Interviewer: The target is an oxidoreductase from Gordonia, possibly just one domain of it: MKPVRTPLDRLRELIEASRPECEHCAAKAVLRLTYTENYWRRTLWGEVYVCADHADAEAAYRRAHGMVQEIKWL

The starting nanobody, numbered sequentially like the target, is: QVQLQESGGGLVQAGGSLRLSCTVSGRLDSNDAVGWFRQAAGKGREFVAAMRWKRGQSYHTDSVKGRFTISKDSAKNTMYLQMNSLKPEDTAVYYCAHAKSLRPIVYEEYVENWGQGTQVTVSS

Predicted structure:
């Protein structure tokens, strides 16, 4: 027997379908990192989306090469 | 060859909003980036924002932080620049740009393909 779909279920499905993929694999991202880094003579504000499996490595990389400004759970 | 076509420019009052579109055709690889530059009268072209075409990583310049958002609609092969809280100094011709990777796109000499440009004018 299939469960009844509620309006909240439909909203949840739309939100999940709109989530970006992880930068490093095909999984859906669970975090958005906002960070800075220097590239030549410019300071860049960057944003990247990562899944649970890649989150720690990405955060460590961005801290090693600049500053992590915000971590937002999706 | 990658081709780019901008639209959505126009005249808007300070504090207003405008959304630019860039329709992308041709074959783009996993590292390719698409983004926006702008050129005010008498000035060079300056980087505004860009994102990796097949992923979500993006960069933007300080002057538009918190005001401009870059996004894409993969089904329509279209990239957008949502511009909020517009100021007269945002007045410029806005160009869509394509490069083979994301970080180099911030320098115009690494841009491989340009659109024709769309004028944005912000009146005080």
């Amino acid at each position: 027997m299939k469960p009844v779909r509620t309006p909240l279920d439909r909203l949840r499905e739309l939100i999940e379908a709109s989530r970006p993929e992880c930068e490093h694999c095909a999984a859906k991202a669970v975090l958005r990192l906002t960070y800075t880094e220097n590239y030549w003579r410019r300071t860049l504000w960057g944003e990247v989306y990562v899944c649970a499996d890649h989150a720690d490595a990405e955060a460590a990389y961005r801290r090693a090469h600049g500053m992590v400004q915000e971590i937002k759970w999706l | 060859q990658v081709q780019l076509q901008e639209s959505g420019g126009g005249l808007v009052q300070a504090g207003g909003s405008l959304r630019l579109s860039c329709t992308v055709s041709g074959r783009l690889d996993s590292n390719d980036a698409v983004g926006w530059f702008r050129q005010a009268a008498g000035k060079g072209r300056e980087f505004v924002a860009a994102m990796r075409w097949k992923r979500g990583q993006s960069y933007h310049t300080d002057s538009v932080k918190g005001r401009f958002t870059i996004s894409k609609d993969s089904a329509k092969n279209t990239m957008y620049l949502q511009m909020n809280s517009l100021k007269p100094e945002d007045t410029a011709v806005y160009y869509c740009a394509h490069a083979k990777s994301l970080r180099p796109i911030v320098y115009e000499e690494y841009v491989e393909n340009w659109g024709q440009g769309t004028q944005v004018t912000v009146s005080s």

Designer: All structures and effects on binding here are computed by a model, and none is measured.

Interviewer: The first trial changes the binder with R55->M, Y59->W, V106->E and E109->H. What happens?

Designer: Predicted affinity is much lower, and no reliable pose emerges. In CDR2 of the starting design, R55 forms a salt bridge with target E21, while Y59 hydrogen-bonds to target Y35 and E37. Methionine lacks the charge and tryptophan the hydroxyl, but the four changes share the result. The starting design remains our template, the best so far and the base for the next trial.

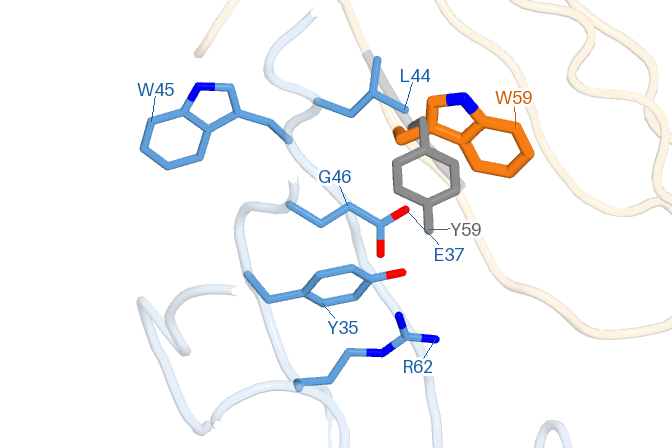
Y59->W laid onto the earlier pose near target Y35, E37 and L44, with the old side chain gray, the new one orange and target residues blue. Dashes in these pictures mark polar contacts in a single prediction; a bond that most other predictions lack is treated as absent in the text.

Interviewer: What about N31->R in CDR1 with P104->S in CDR3?

Designer: The pair ranks far lower, with no dependable placement on the target. N31 has no steady contact and P104 only grazes target Y39, so the contacts don't explain it.

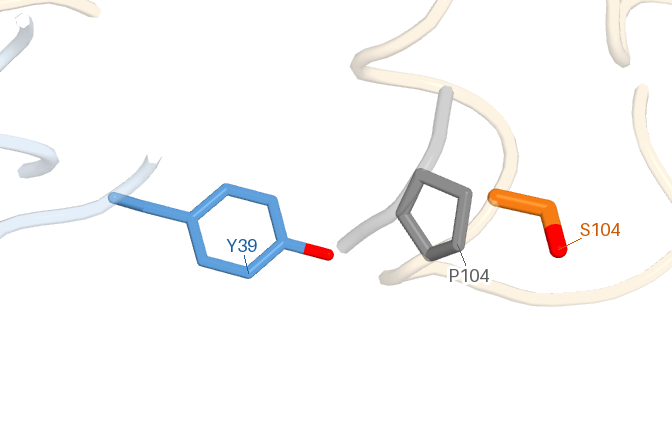
P104->S beside target Y39.

Interviewer: And R103->Y with Y107->L, both in CDR3?

Designer: These are expected to reduce affinity. Tyrosine at 103 lies against target E37 and Y39 but gives up arginine's salt bridge to E37. Y107 hydrogen-bonds to the backbone of target Y39 and R41 and rests against Y39, W40 and R42, whereas leucine keeps only the Y39 contact. Either loss could matter, and the template stays.

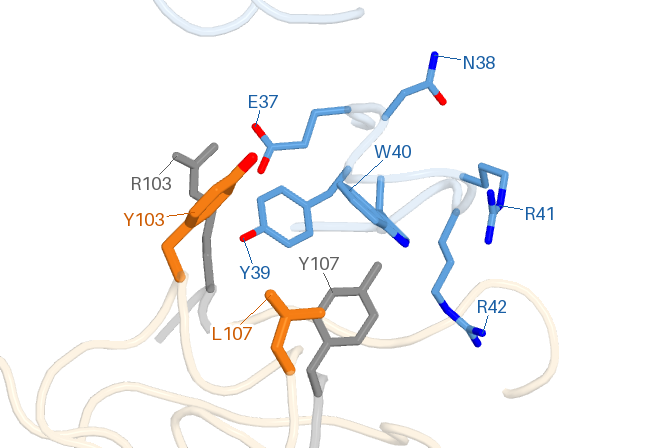
R103->Y and Y107->L near target E37, Y39, W40 and R42.

Interviewer: Next come R52->N, Q57->E, Y59->D and Y107->R.

Designer: Predicted affinity falls sharply, and the complex is left uncertain. The binder's R52 pairs with target E23, and Q57 also lies against that glutamate. Removing a positive charge from CDR2 and adding two negative ones plausibly suits this acidic surface poorly.

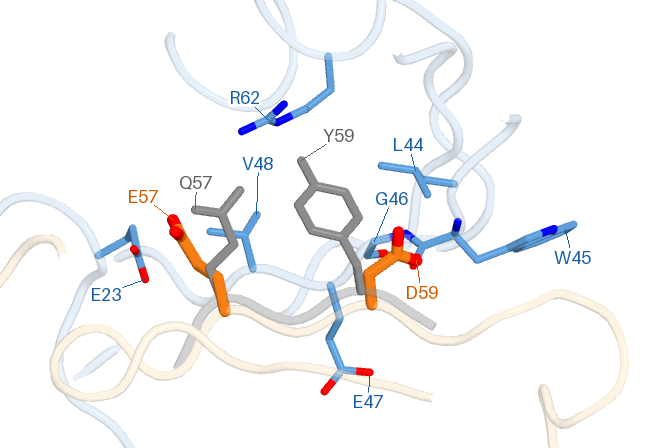
Y59->D and Q57->E laid onto the earlier pose near target E23, G46, E47 and V48.

Interviewer: How do R55->G, Q57->T, R103->H and Y107->R fare?

Designer: They rank far below the template, without a trustworthy pose. The replaced side chains supply salt bridges to target E21 and E37, a hydrogen bond to target Y35 and aromatic contact around target W40. With so much altered at once, no single change can be blamed.

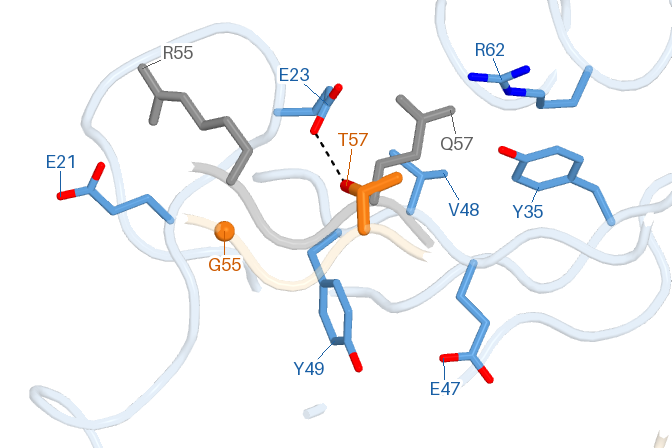
Q57->T and R55->G near target E21, E23, Y35 and V48.

Interviewer: Suppose the changes are R52->M, G56->K, R103->V and E109->L.

Designer: That set is expected to reduce affinity greatly, and the model cannot settle on a complex. Methionine and valine cannot replace the arginines' salt bridges to target E23 and E37. Lysine also adds bulk where the backbone of G56 bonds to target E23, which may contribute.

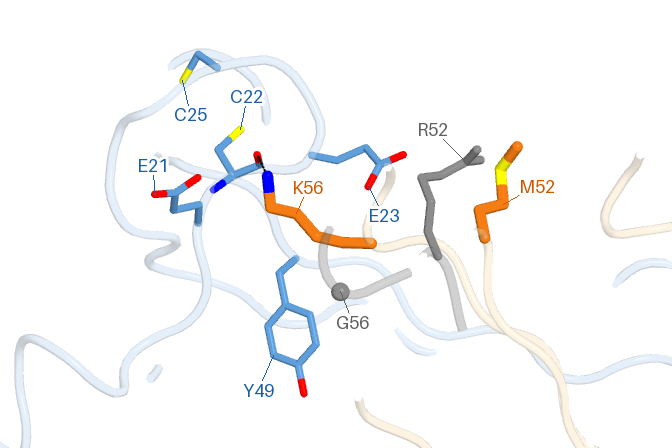
G56->K and R52->M near target E21, C22 and E23.

Interviewer: What follows from R55->W, Y107->F, E109->Y and Y110->K?

Designer: Predicted affinity is again far lower, with the pose unresolved. Tryptophan puts a large neutral ring by the target's acidic E21 and E23, phenylalanine drops the hydroxyl of Y107, and lysine replaces the Y110 ring that leans on target W40. Their effects cannot be separated.

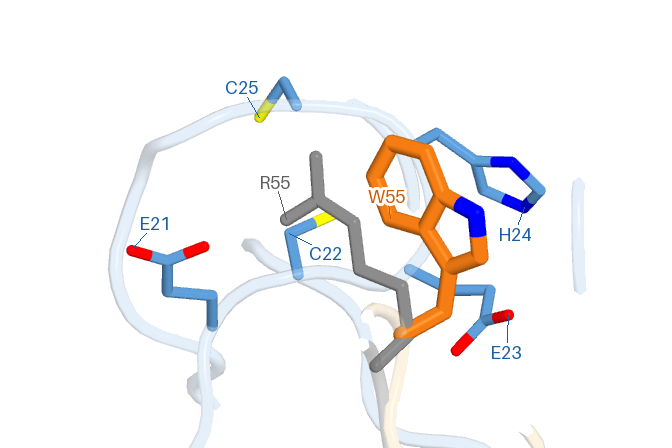
R55->W laid onto the earlier pose beside the target loop from E21 to C25.

Interviewer: Now take G56->N, Q57->R, S58->T and R103->K.

Designer: Predicted affinity is higher, and this becomes the template. R57 keeps glutamine's hydrogen bond to target Y35 and its contact with V48, and adds salt bridges to target E23 and E58, although it sits near the like charge of target R62. N56 reaches target P20 and Y49, which glycine does not. T58 preserves the backbone pairing with target E47, and K103 the salt bridge to target E37. Better charge matching and fuller contact are plausible reasons, but the credit belongs to the group.

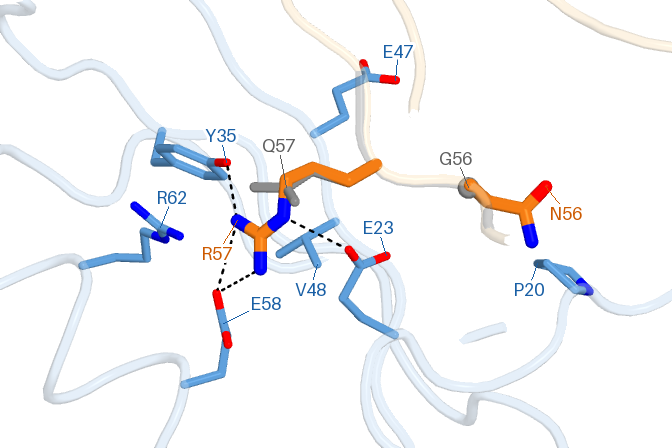
Q57->R and G56->N among target P20, E23, Y35, V48, E58 and R62.

Interviewer: From there, what do R52->H, N56->E, Y59->R and V106->G do?

Designer: The variant ranks far lower and has no credible pose. Histidine is a poor substitute for R52's salt bridge to target E23, and glutamate brings negative charge toward that acidic loop. The changes also remove the Y59 ring and the V106 side chain, both of which touch target L44.

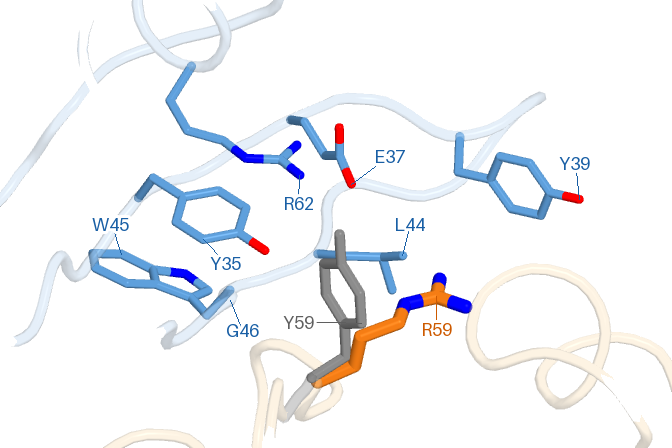
Y59->R laid onto the earlier pose near target Y35, E37, L44 and R62.

Interviewer: And P104->I alone?

Designer: It is expected to enhance affinity, so I104 joins the template. The contacts don't show why: proline only brushes target Y39, isoleucine makes no steady contact, and the neighbouring K103 loses its salt bridge to target E37. Replacing proline frees the backbone, so CDR3 may settle differently. Serine here ranks far lower in combination with N31->R, so removing proline is no guarantee.

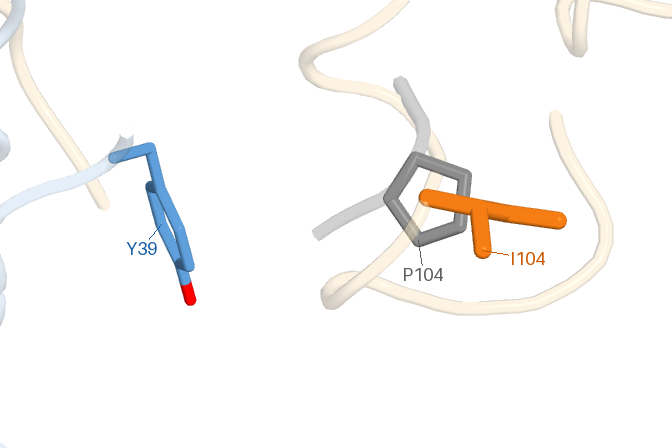
P104->I beside target Y39.

Interviewer: What does Y59->D do by itself?

Designer: Predicted affinity drops steeply, and no reliable complex remains. Y59 lies across target Y35, E37, L44 and G46 while hydrogen-bonding to the first two. Aspartate is too short to cover that patch and brings a negative charge near E37. This time the loss traces to one position.

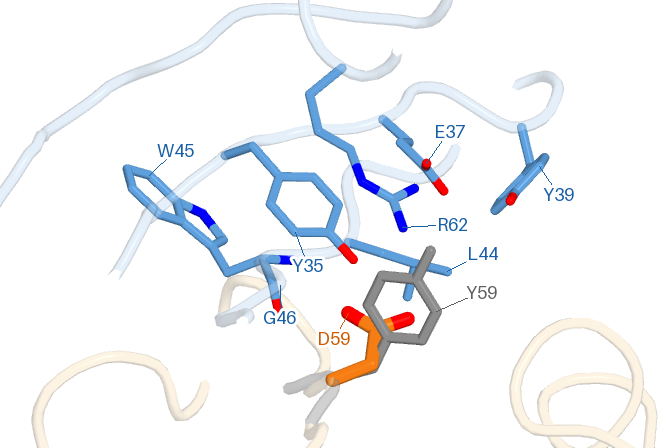
Y59->D laid onto the earlier pose near target Y35, E37, L44 and G46.

Interviewer: How about N56->H, R57->G, Y59->F and V106->L?

Designer: Together they rank far lower, and the binder's placement is uncertain. Phenylalanine keeps the ring at 59 but lacks the hydroxyl for bonding to target Y35 and E37. Glycine, however, also removes R57's salt bridge to target E23 and its contact with V48, so this is no clean test of the hydroxyl.

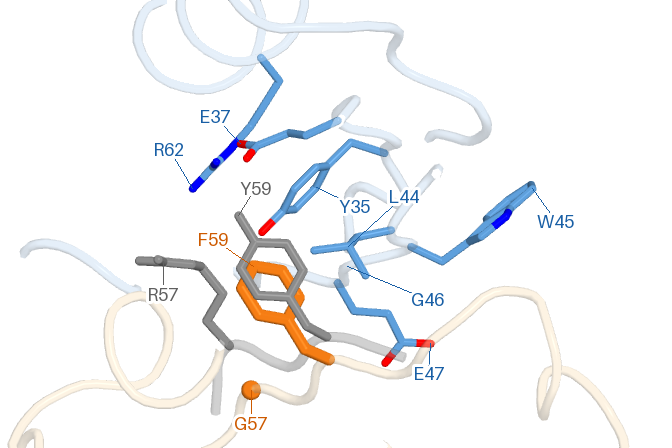
Y59->F and R57->G near target Y35, E37, G46 and E47.

Interviewer: What comes of N56->S with T58->L?

Designer: Predicted affinity is lower than the template's. Serine still touches target Y49 but loses P20. Leucine keeps the backbone pairing with target E47 and adds side-chain contact with it. The smaller residue at 56 may cover too little, or a hydrophobic one at 58 may suit a glutamate neighbour poorly.

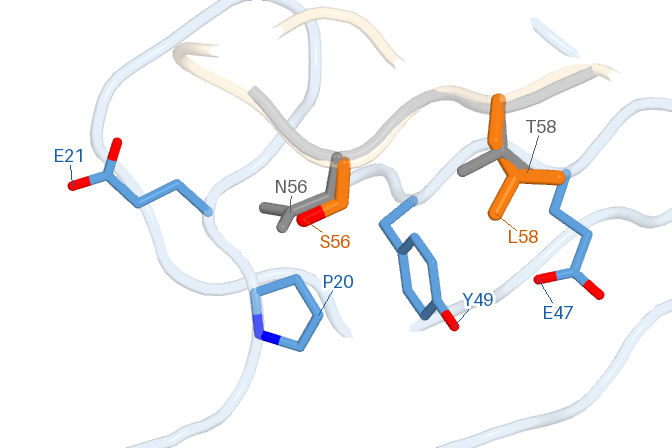
N56->S and T58->L near target P20, E47 and Y49.

Interviewer: Then R55->N, R57->N, T58->R and Y59->H, all in CDR2?

Designer: A large reduction in affinity is expected, with no convincing pose. The asparagines cannot form the arginines' salt bridges to target E21 and E23, and histidine has less reach than Y59 toward target Y35 and E37. Any of the four changes could contribute.

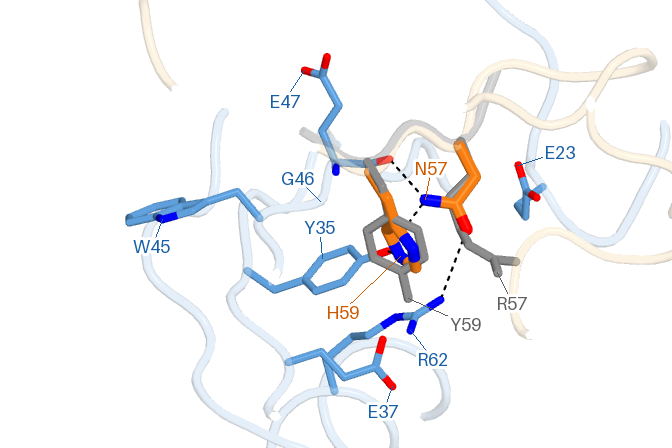
Y59->H and R57->N near target E23, Y35, E37 and E47.

Interviewer: What is the effect of R55->V alone?

Designer: It ranks far lower, and the model finds no dependable complex. R55 pairs with target E21 and lies against E23. Valine loses the charge and places a hydrophobic branch close to the binder's backbone, which could distort the CDR2 turn. The result doesn't tell us whether charge or shape matters more.

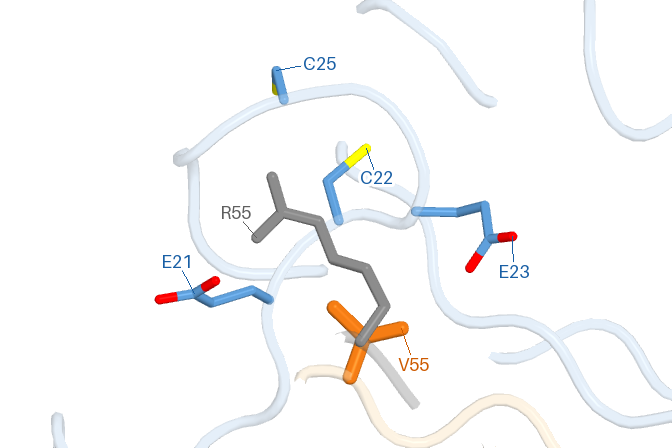
R55->V beside target E21, C22, E23 and C25.

Interviewer: And Y59->N, also alone?

Designer: Predicted affinity is much lower, again without a firm pose. Asparagine is neutral, so repulsion from target E37 cannot be the whole story at this position. The likelier need is tyrosine's shape, with a ring that covers the patch by target L44 and G46 and holds a hydroxyl out toward Y35 and E37.

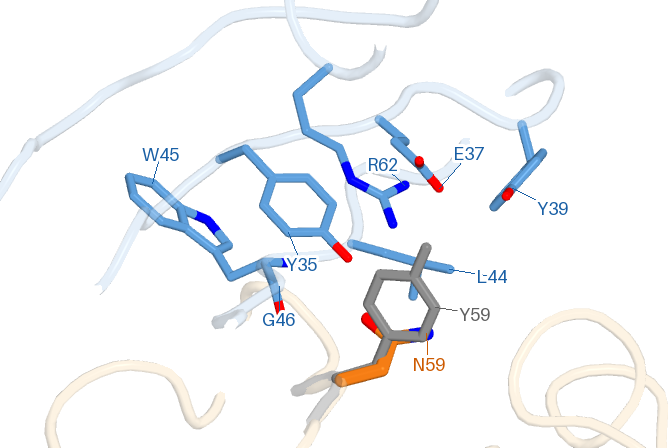
Y59->N laid onto the earlier pose near target Y35, E37, L44 and G46.

Interviewer: How does N56->V with T58->R compare?

Designer: It ranks far below the template, though the contacts don't account for that. Valine still touches target P20 and Y49, and arginine keeps the backbone pairing with target E47 while adding a salt bridge to it. An extra salt bridge does not ensure higher predicted affinity.

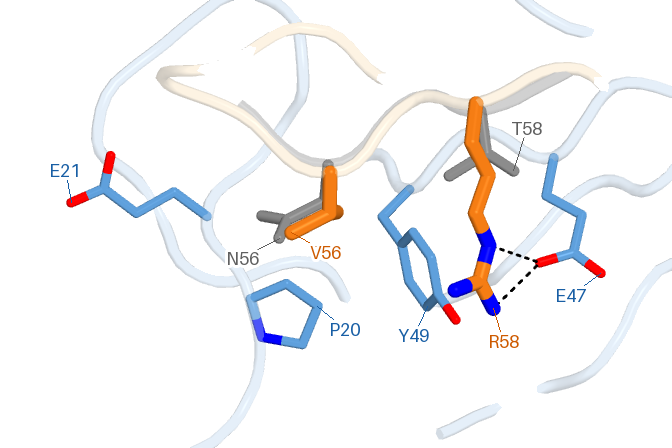
N56->V and T58->R near target P20, E47 and Y49.

Interviewer: What about R55->G with Y107->R?

Designer: This pair is expected to enhance affinity and becomes the template. Glycine gives up the salt bridge to target E21, and R57 loses its own to target E23. In exchange, N56 leaves target P20, hydrogen-bonds to the backbone of E21 and settles against E23, bonding to it through its own backbone. In CDR3, Y107 only skims target Y39 by this stage, whereas R107 rests against target W40, as arginines often do on aromatic rings.

Glycine may let the turn fit more closely in a way valine cannot, though neither change is tested alone. Both also appear in an earlier set that ranks far lower, so their value seems to depend on the surrounding residues.

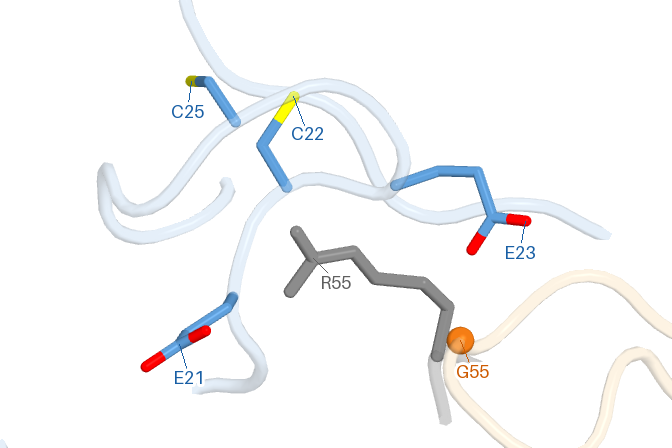
R55->G beside target E21, C22, E23 and C25.

Interviewer: Which design is best overall?

Designer: The one carrying R55->G, G56->N, Q57->R, S58->T, R103->K, P104->I and Y107->R. It ranks far higher than the start, and its interface is predicted with confidence.

Its sequence is: QVQLQESGGGLVQAGGSLRLSCTVSGRLDSNDAVGWFRQAAGKGREFVAAMRWKGNRTYHTDSVKGRFTISKDSAKNTMYLQMNSLKPEDTAVYYCAHAKSLKIIVREEYVENWGQGTQVTVSS

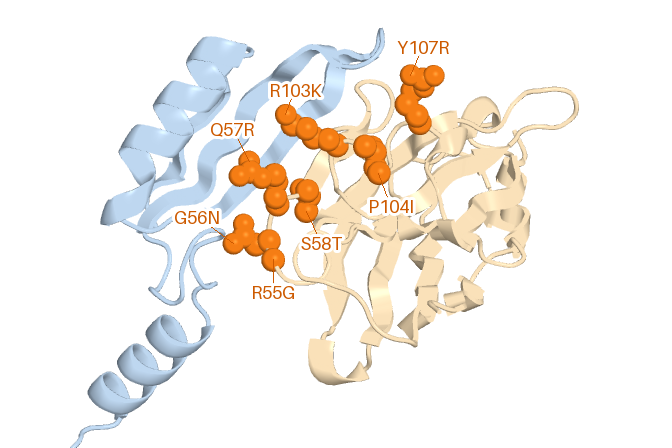
The whole final complex, with the target pale blue, the binder pale orange and side chains that differ from the start as orange spheres.

Interviewer: So what does this target want from a binder?

Designer: The predictions favor an interface centred on CDR2, most clearly a tyrosine at 59 that covers target L44 and G46 and bonds to Y35 and E37. Beside it, binder T58 and H60 pair backbone to backbone with target E47 and W45, while the binder's framework residues D62 and K65 flank that tryptophan.

The target's acidic residues appear to suit well-placed arginines, with binder R52 meeting E23 and binder R57 meeting E58. Between those arginines, the favored turn has glycine at 55 and a hydrogen-bonding asparagine at 56. In CDR3, the predictions favor isoleucine over proline at 104, with K103 bonding to target Y39 through its backbone, V106 against target Y39 and W40, and R107 on W40.

They argue against short polar residues at 59 and valine in place of arginine at 55. Less firmly, since the evidence comes from combined changes, they disfavor acidic residues in CDR2, losing R52 and bulky side chains at 58.